# Side-chain swaps in a nanobody against a hydrogenase maturation factor

The target is a hydrogenase maturation factor from the Terrabacteria group, possibly a single domain of it: MCLGIPARIISERNDNDMAQVDILGVTRWVSLHMVPNAKVGDHVLVHAGFALEVISEEFARETLDLLREGGLIEDEAGELQAEPAS

The starting binder is a 125-residue nanobody: QVQLQESGGGLVQAGGSLRLSCAASGRTFNTDLMGWFRQAPGKEREFVATIIRSTGITYYTDSVKGRFTISRDNAKNTVYLQMNSLKPDDTAVYYCAAMEPSDPYDSPDGLKMYWGQGTQVTVSS

Here is the predicted structure of the unmutated complex.
Amino acid sequence: MCLGIPARIISERNDNDMAQVDILGVTRWVSLHMVPNAKVGDHVLVHAGFALEVISEEFARETLDLLREGGLIEDEAGELQAEPAS
Amino acid sequence: QVQLQESGGGLVQAGGSLRLSCAASGRTFNTDLMGWFRQAPGKEREFVATIIRSTGITYYTDSVKGRFTISRDNAKNTVYLQMNSLKPDDTAVYYCAAMEPSDPYDSPDGLKMYWGQGTQVTVSS
């Protein structure tokens, strides 16, 4: 369907190269094996539990907007609704 | 379980090309994401390229962009890595990987990666 779902890294990687991310307002474990230079606060595209690419915050926001408008995801309480007139 | 068999490695001069193949067999229904990693002597295994088999979308580490191309033949459960403009720094054992999606269980241990035995690529200067 698309490039993957944007997420933000919220924990340090553990010994198995796993880290927690905020994805669609939910915390999930994902693998960082494919993004060795990714750090807490970075945005990544996630597919099948793996982060595939570090992306800009702007690209992440645009991608989430497209996914929401296409009906592929639902609005998250607070975060997307808190985006003002942008 | 997934079994991966790599082929196509060898010795090549700098500037040359090689094509790696990885055939997957066994239970592959959870292997939508396949790719290549490599490990040079004294270094940790590093990501090279991946492909989403269902869509054909690809991702590459920066050092190989424009030189390497990953592709797939889903009828044969095979992925390929075309390596062009090879440099001595590309010398490594190349491993095929199949990345099983998360268990429905959200946990730091829930992901599995299946590895081939590796194929040596040596780029002489």

The modelled site spans strands and loops of the target. Its Met34, Phe50 and Leu52 offer a nonpolar patch, with His33, His47 and Ala48 nearby, and the binder's CDR3 loop reaches Met18, Arg28 and Trp29. Numbering runs sequentially along each chain, not by an antibody scheme.

Every structure, and every gain, loss or tie reported here, is a computational estimate and not a measurement. Each trial modifies the best design so far, the incumbent, and is compared with it.

## Trial 1: D106Q and P108V

Q: In CDR3, Asp106 forms a salt bridge with target Arg28 and a hydrogen bond to the backbone of Trp29, while Pro108 rests against Trp29. What happens with glutamine and valine?

A: The variant ranks worse, and the model cannot place it reliably. Losing the charge or the proline's rigidity could each be responsible.

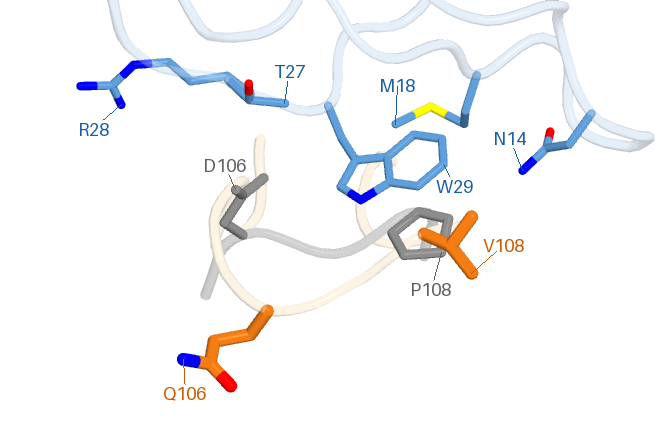
D106Q and P108V near target Met18, Arg28 and Trp29, with old side chains gray, new ones orange and target residues blue. Here and below, any dashes link polar atoms that lie close in one sampled model; the text goes by what most predictions agree on, which may be fewer bonds.

## Trial 2: L33I and M99A

Q: Leu33 in CDR1 contacts target Met34, Phe50 and Leu52, and Met99 in CDR3 shares Met34 and Phe50. How do isoleucine and alanine compare?

A: Computed binding goes down, leaving no dependable pose. One swap reshapes a side chain and the other shortens one, so either may loosen the nonpolar fit.

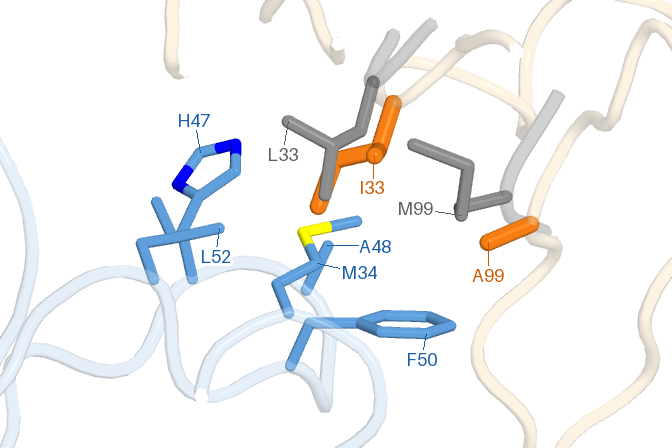
L33I and M99A with target Met34, Phe50 and Leu52.

## Trial 3: T50E, S102D and P108R

Q: Thr50 in CDR2 meets target Met34, Ser102 in CDR3 has no lasting contact, and Pro108 meets target Trp29. What if all become charged?

A: The design scores far below the incumbent, and its placement is uncertain. Burying glutamate against methionine would be costly, though the other swaps may contribute.

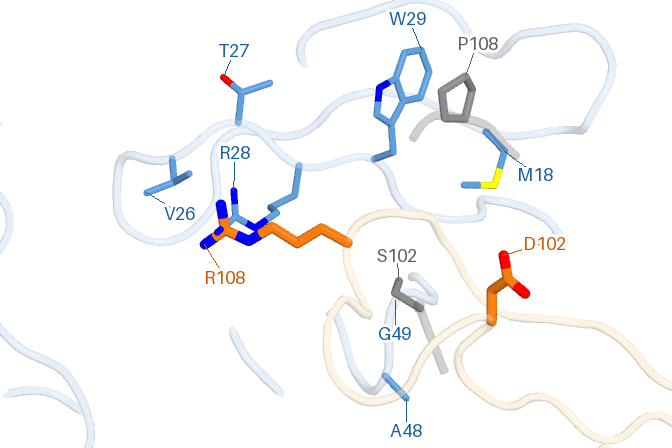
P108R and S102D, overlaid on the earlier design's pose, near target Arg28, Trp29 and Ala48.

## Trial 4: I57L and S107T

Q: Ile57 in CDR2 lies against target Leu3, and Ser107 in CDR3 grazes target Met18 and Trp29. What do leucine and threonine do?

A: The variant ranks about level, so the incumbent stays. Leu57 trades the Leu3 contact for a brush with target Cys2, while Thr107 behaves like the serine. Both positions seem to tolerate conservative changes.

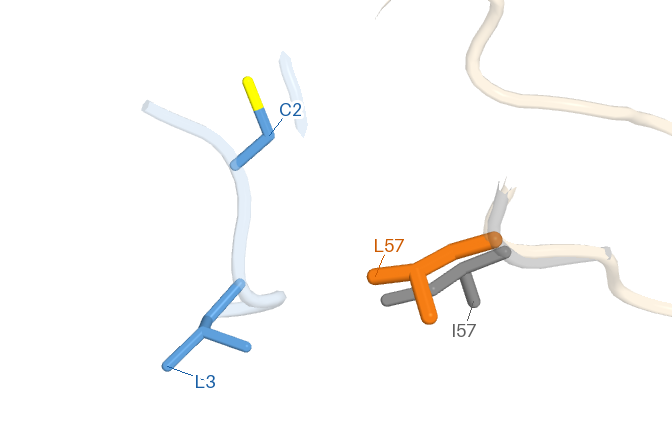
I57L beside target Cys2 and Leu3.

## Trial 5: D32V, T50F and M113L

Q: Asp32 in CDR1 hydrogen-bonds to target His47, Thr50 touches target Met34, and Met113 in CDR3 contacts target His33 and Phe50. How does this nonpolar set fare?

A: It is far less likely to bind, by the model, which finds no convincing arrangement. Valine cannot keep the hydrogen bond and phenylalanine may crowd Met34, but no swap is isolated.

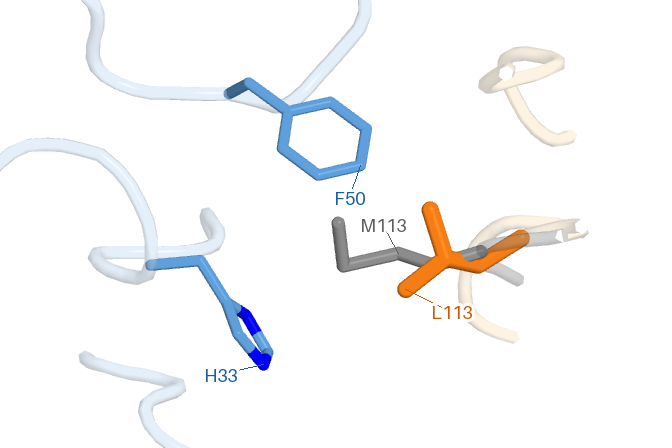
M113L, overlaid on the earlier design's pose, with target His33 and Phe50.

## Trial 6: S107N

Q: Ser107 only skims target Met18 and Trp29. What does asparagine do here?

A: Computed binding is essentially unchanged, and the swap is not kept. Asn107 makes the same faint contacts, suggesting that this position sits at the rim of the interface.

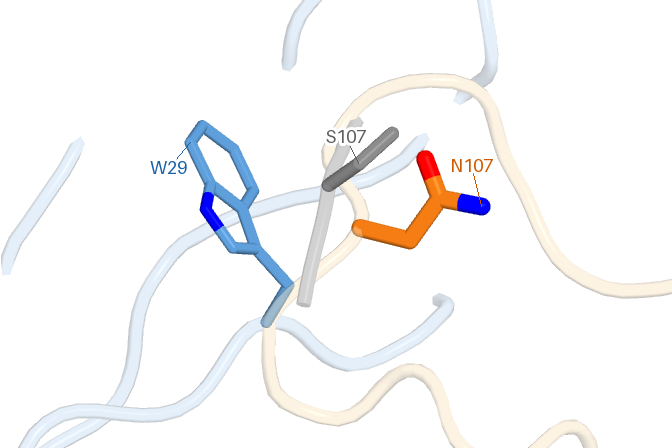
S107N beside target Trp29.

## Trial 7: D32N, L33I and P101L

Q: Asp32 bonds to target His47, Leu33 sits on the nonpolar patch, and Pro101 in CDR3 touches target Ala48. What follows from asparagine, isoleucine and leucine?

A: The variant ranks far worse, with no trustworthy pose. L33I also appears in the losing trial 2, which makes it a suspect, but it is accompanied both times.

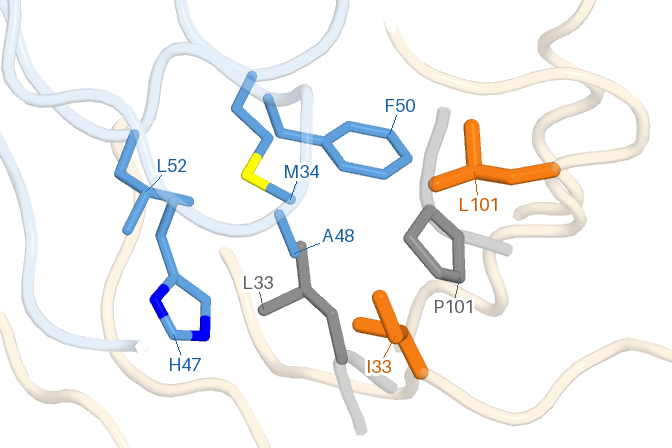
L33I and P101L near target Met34, Ala48, Phe50 and Leu52.

## Trial 8: L33F

Q: Leu33 nestles against target Met34, Phe50 and Leu52. How does an aromatic ring compare?

A: It scores below the incumbent, and the model does not settle on a complex. Phenylalanine is also hydrophobic, so its larger, flatter shape is the likely problem.

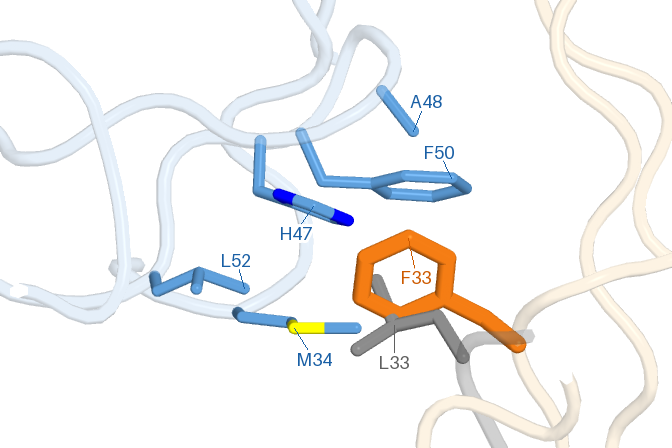
L33F with target Met34, His47, Phe50 and Leu52.

## Trial 9: Y59R

Q: Tyr59 in CDR2 lies across target Leu52 and Glu53. What happens with arginine?

A: Computed binding goes down, and no reliable pose emerges. Arginine could in principle pair with Glu53, but the ring's broad contact with Leu52 may be worth more.

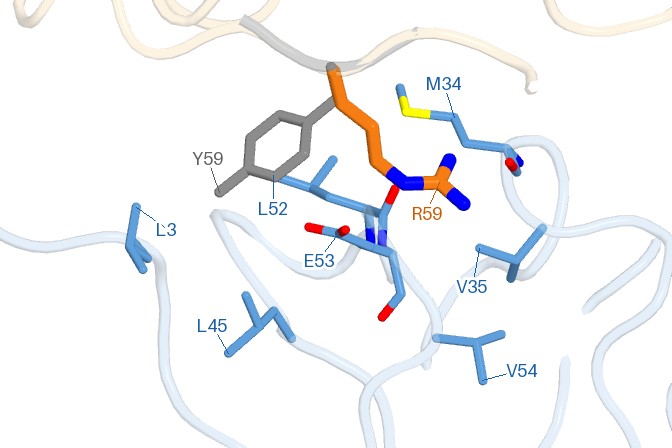
Y59R, overlaid on the earlier design's pose, near target Leu52 and Glu53.

## Trial 10: N30G, P101S and M113I

Q: Asn30 in CDR1 makes no consistent contact, Pro101 touches target Ala48, and Met113 meets target His33 and Phe50. How do glycine, serine and isoleucine fare?

A: The design ranks better and becomes the incumbent, carrying all three swaps forward. Gly30 stays clear of the target, and Ser101 and Ile113 keep their predecessors' partners, so contacts do not explain the gain. Freer loops or a snugger fit at 113 are possibilities.

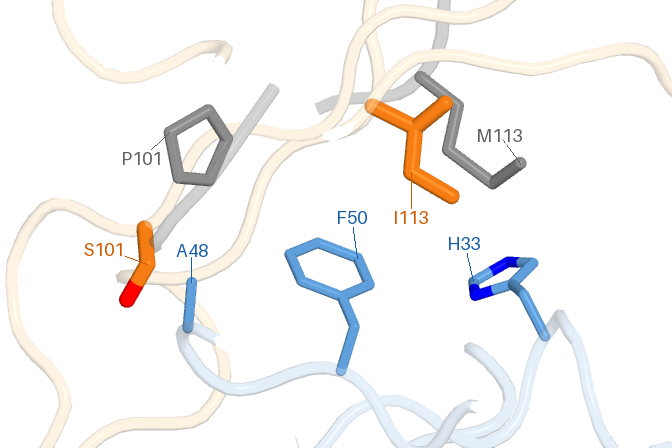
M113I and P101S with target His33, Ala48 and Phe50.

## Trial 11: D32H and D103G

Q: Asp32 hydrogen-bonds to target His47, while Asp103 in CDR3 has no regular partner. What if they become histidine and glycine?

A: The variant is more likely to bind, by the model, and takes over as incumbent with both swaps. His32 leans on target Ala48 instead of bonding to His47, Gly103 brushes target Glu76, and binder Leu33 loses touch with target Leu52. Shedding negative charge may suit this acidic target, although neither swap can be credited alone.

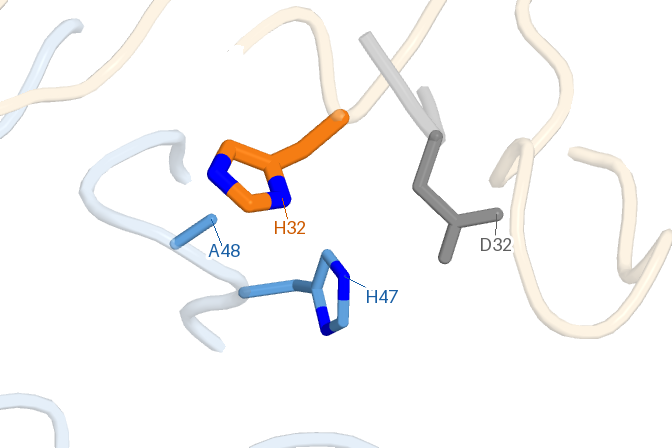
D32H beside target His47 and Ala48.

## Trial 12: L33Y, E100D and Y105S

Q: Leu33 now contacts target His47 and Phe50. In CDR3, Glu100 grazes Phe50, while Tyr105 lies against target Arg28 and Glu76 and shares a backbone hydrogen bond with Trp29. What do tyrosine, aspartate and serine bring?

A: Computed binding goes down sharply. Tyr33 reaches target Met34, Ala48, Phe50 and Leu52 and hydrogen-bonds to His47, but Asp100 drops away and Ser105 keeps only the backbone bond. Binder Leu111 trades target Phe50 for Ser31, and binder Ser101 picks up Phe50. Losing the ring at 105 or crowding at 33 may outweigh the added contacts.

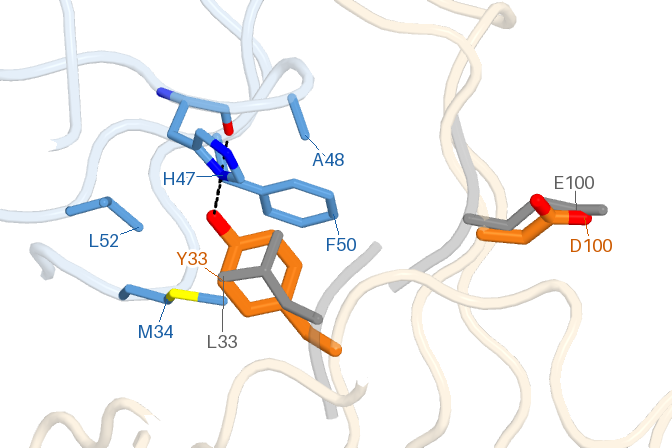
L33Y and E100D near target Met34, His47, Ala48 and Phe50.

## Trial 13: I52W, Y59N and P108S

Q: Ile52 in CDR2 touches target His47, Tyr59 covers target Leu52 and Glu53, and Pro108 meets target Trp29. How do tryptophan, asparagine and serine compare?

A: The variant scores far below the incumbent and cannot be positioned with confidence. Losing the ring at 59 echoes trial 9, though added bulk at 52 or a looser CDR3 could also matter.

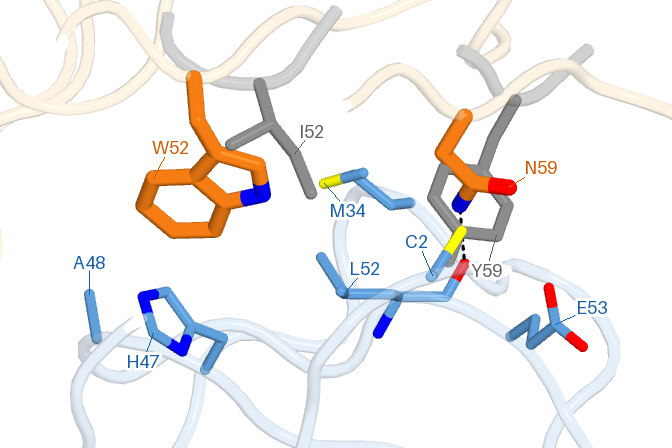
I52W and Y59N near target His47, Leu52 and Glu53.

## Trial 14: M99F, D106V and L111M

Q: Met99 contacts target Met34 and Phe50, and Asp106 now only grazes target Trp29. Leu111 in CDR3 sits among target Met18, Trp29, Val30, Gly49 and Phe50. What happens with phenylalanine, valine and methionine?

A: The design ranks far worse, and its pose is unresolved. Two of the swaps reshape side chains around target Phe50, so poor fit there is plausible but unproven.

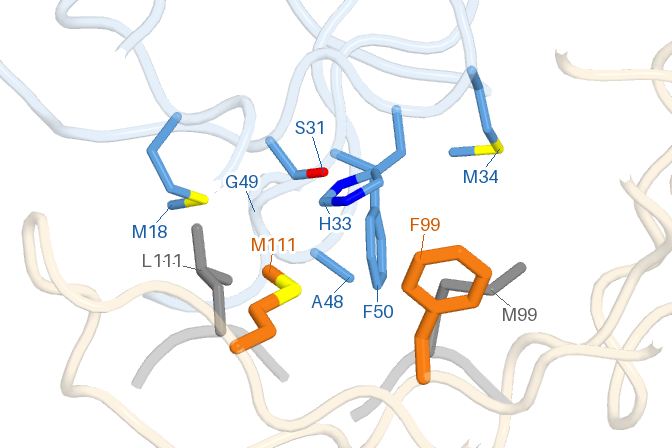
L111M and M99F near target Met18, Met34, Gly49 and Phe50.

## Trial 15: L111I

Q: Leu111 occupies the hollow lined by target Met18, Trp29, Val30, Gly49 and Phe50. What does its isomer do?

A: Computed binding goes up, and the Ile111 design is the new incumbent. Isoleucine keeps the same partners, while binder Leu33 regains target Leu52 and binder Tyr105 adds target Ala48 and Gly49. Moving the branch toward the backbone probably lets the loop seat more closely.

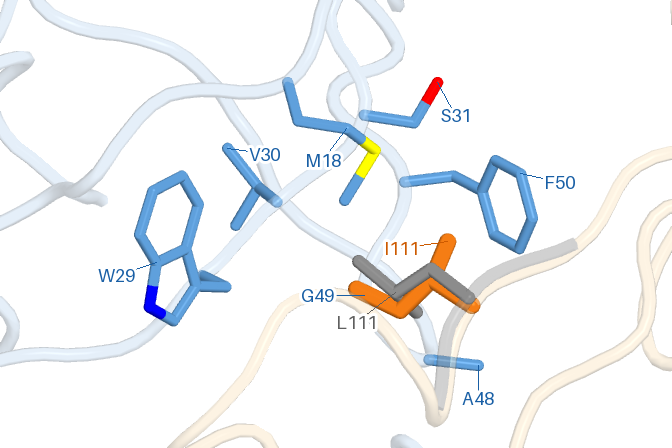
L111I among target Met18, Trp29, Val30, Gly49 and Phe50.

## Trial 16: S107W and I111V

Q: Ser107 skims target Trp29, and Ile111 fills the neighboring hollow. How do tryptophan and valine fare?

A: The variant is much less likely to bind, by the model. Trp107 still only skims Trp29, and Val111 loses target Trp29 and Val30. Valine seems too short, although the tryptophan may carry its own cost.

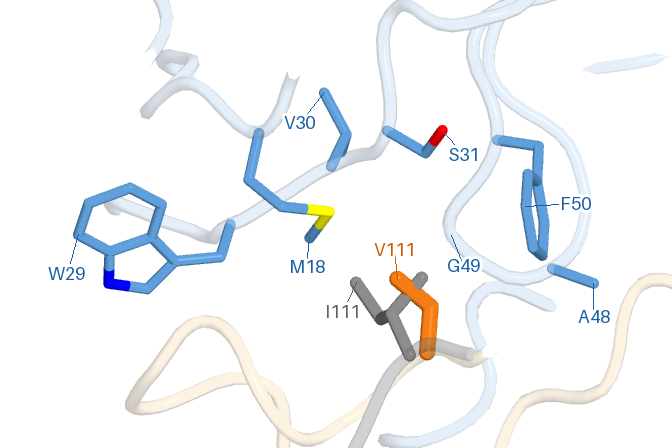
I111V with target Met18, Trp29, Val30 and Phe50.

## Trial 17: L33A

Q: Leu33 rests against target His47, Phe50 and Leu52. What happens with alanine?

A: It ranks worse. Ala33 makes no sustained contact with the target. Together with trial 8, this suggests that the site prefers a medium-sized aliphatic side chain to either a stub or a ring.

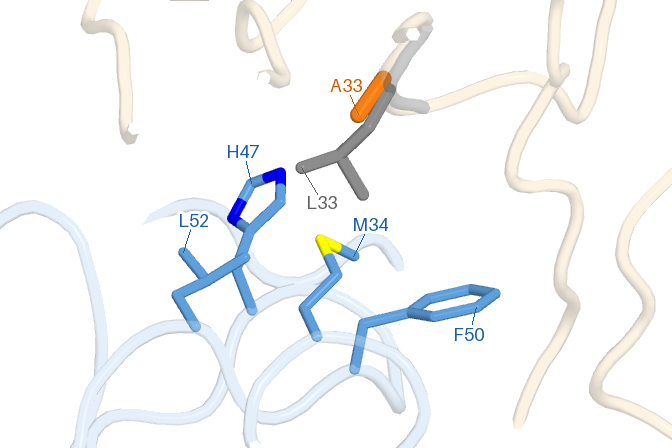
L33A near target His47, Phe50 and Leu52.

## Trial 18: S101P and G103D

Q: Ser101 now hydrogen-bonds to the backbone of target Ala48, and Gly103 brushes target Glu76. What if the starting residues return?

A: The design scores far below the incumbent. Pro101 loses the bond and only grazes target Ala48 and Phe50, while Asp103 has no stable partner. Binder His32 and Tyr105 lose Ala48, and binder Leu33 loses target His47. Proline cannot donate a hydrogen bond and aspartate may repel Glu76, but their shares cannot be separated.

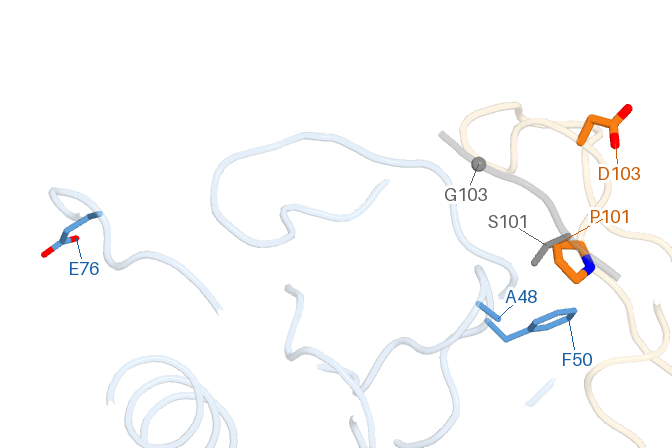
S101P and G103D near target Ala48, Phe50 and Glu76.

## The final design

The best design overall comes from trial 15 and carries N30G, D32H, P101S, D103G, L111I and M113I. It ranks far better than the start, and its interface is predicted with confidence.

Its sequence is: QVQLQESGGGLVQAGGSLRLSCAASGRTFGTHLMGWFRQAPGKEREFVATIIRSTGITYYTDSVKGRFTISRDNAKNTVYLQMNSLKPDDTAVYYCAAMESSGPYDSPDGIKIYWGQGTQVTVSS

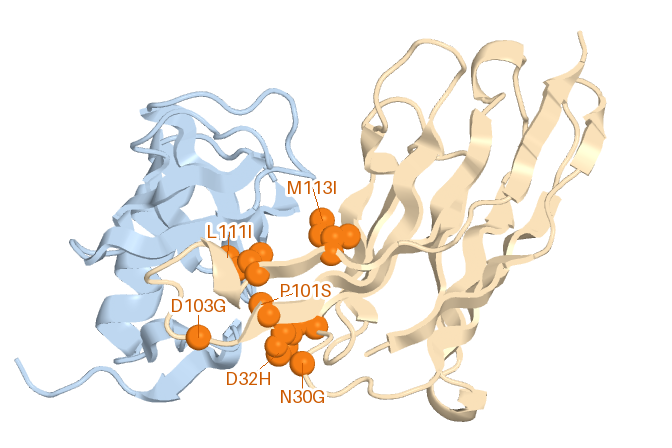
The final complex, with the target pale blue, the binder pale orange and side chains that differ from the start as orange spheres.

## What this target wants from a binder

The predictions favor well-fitted nonpolar side chains around target Phe50, supplied by binder Leu33, Met99, Ile111 and Ile113. Single swaps give the firmest evidence: leucine beats phenylalanine and alanine at 33, and isoleucine beats leucine at 111. Tyrosine also beats arginine at 59, over target Leu52 and Glu53.

In CDR3, the model favors serine at 101, bonded to the backbone of target Ala48, together with glycine at 103. Binder Tyr105 spans target Arg28, Ala48, Gly49 and Glu76 and bonds to the backbones of Trp29 and Glu76, while binder Pro108 rests on target Met18 and Trp29. Both look worth keeping, though neither is tested alone.

Around this core, binder His32 meets target Ala48, Ile52 meets target His47, and Thr55 and Ile57 meet target Leu3. Binder Phe37 covers target His33, and binder Phe47 and Thr50 cover target Met34. Position 107 accepts small polar residues without predicted gain.

The predictions argue against resizing residue 33, dropping the ring at 59, or restoring Pro101 and Asp103 together. More tentatively, they disfavor charge or bulk at 50, replacing Met99 and shortening residue 111. Extra contacts alone do not ensure stronger predicted binding, and shape appears to count for more.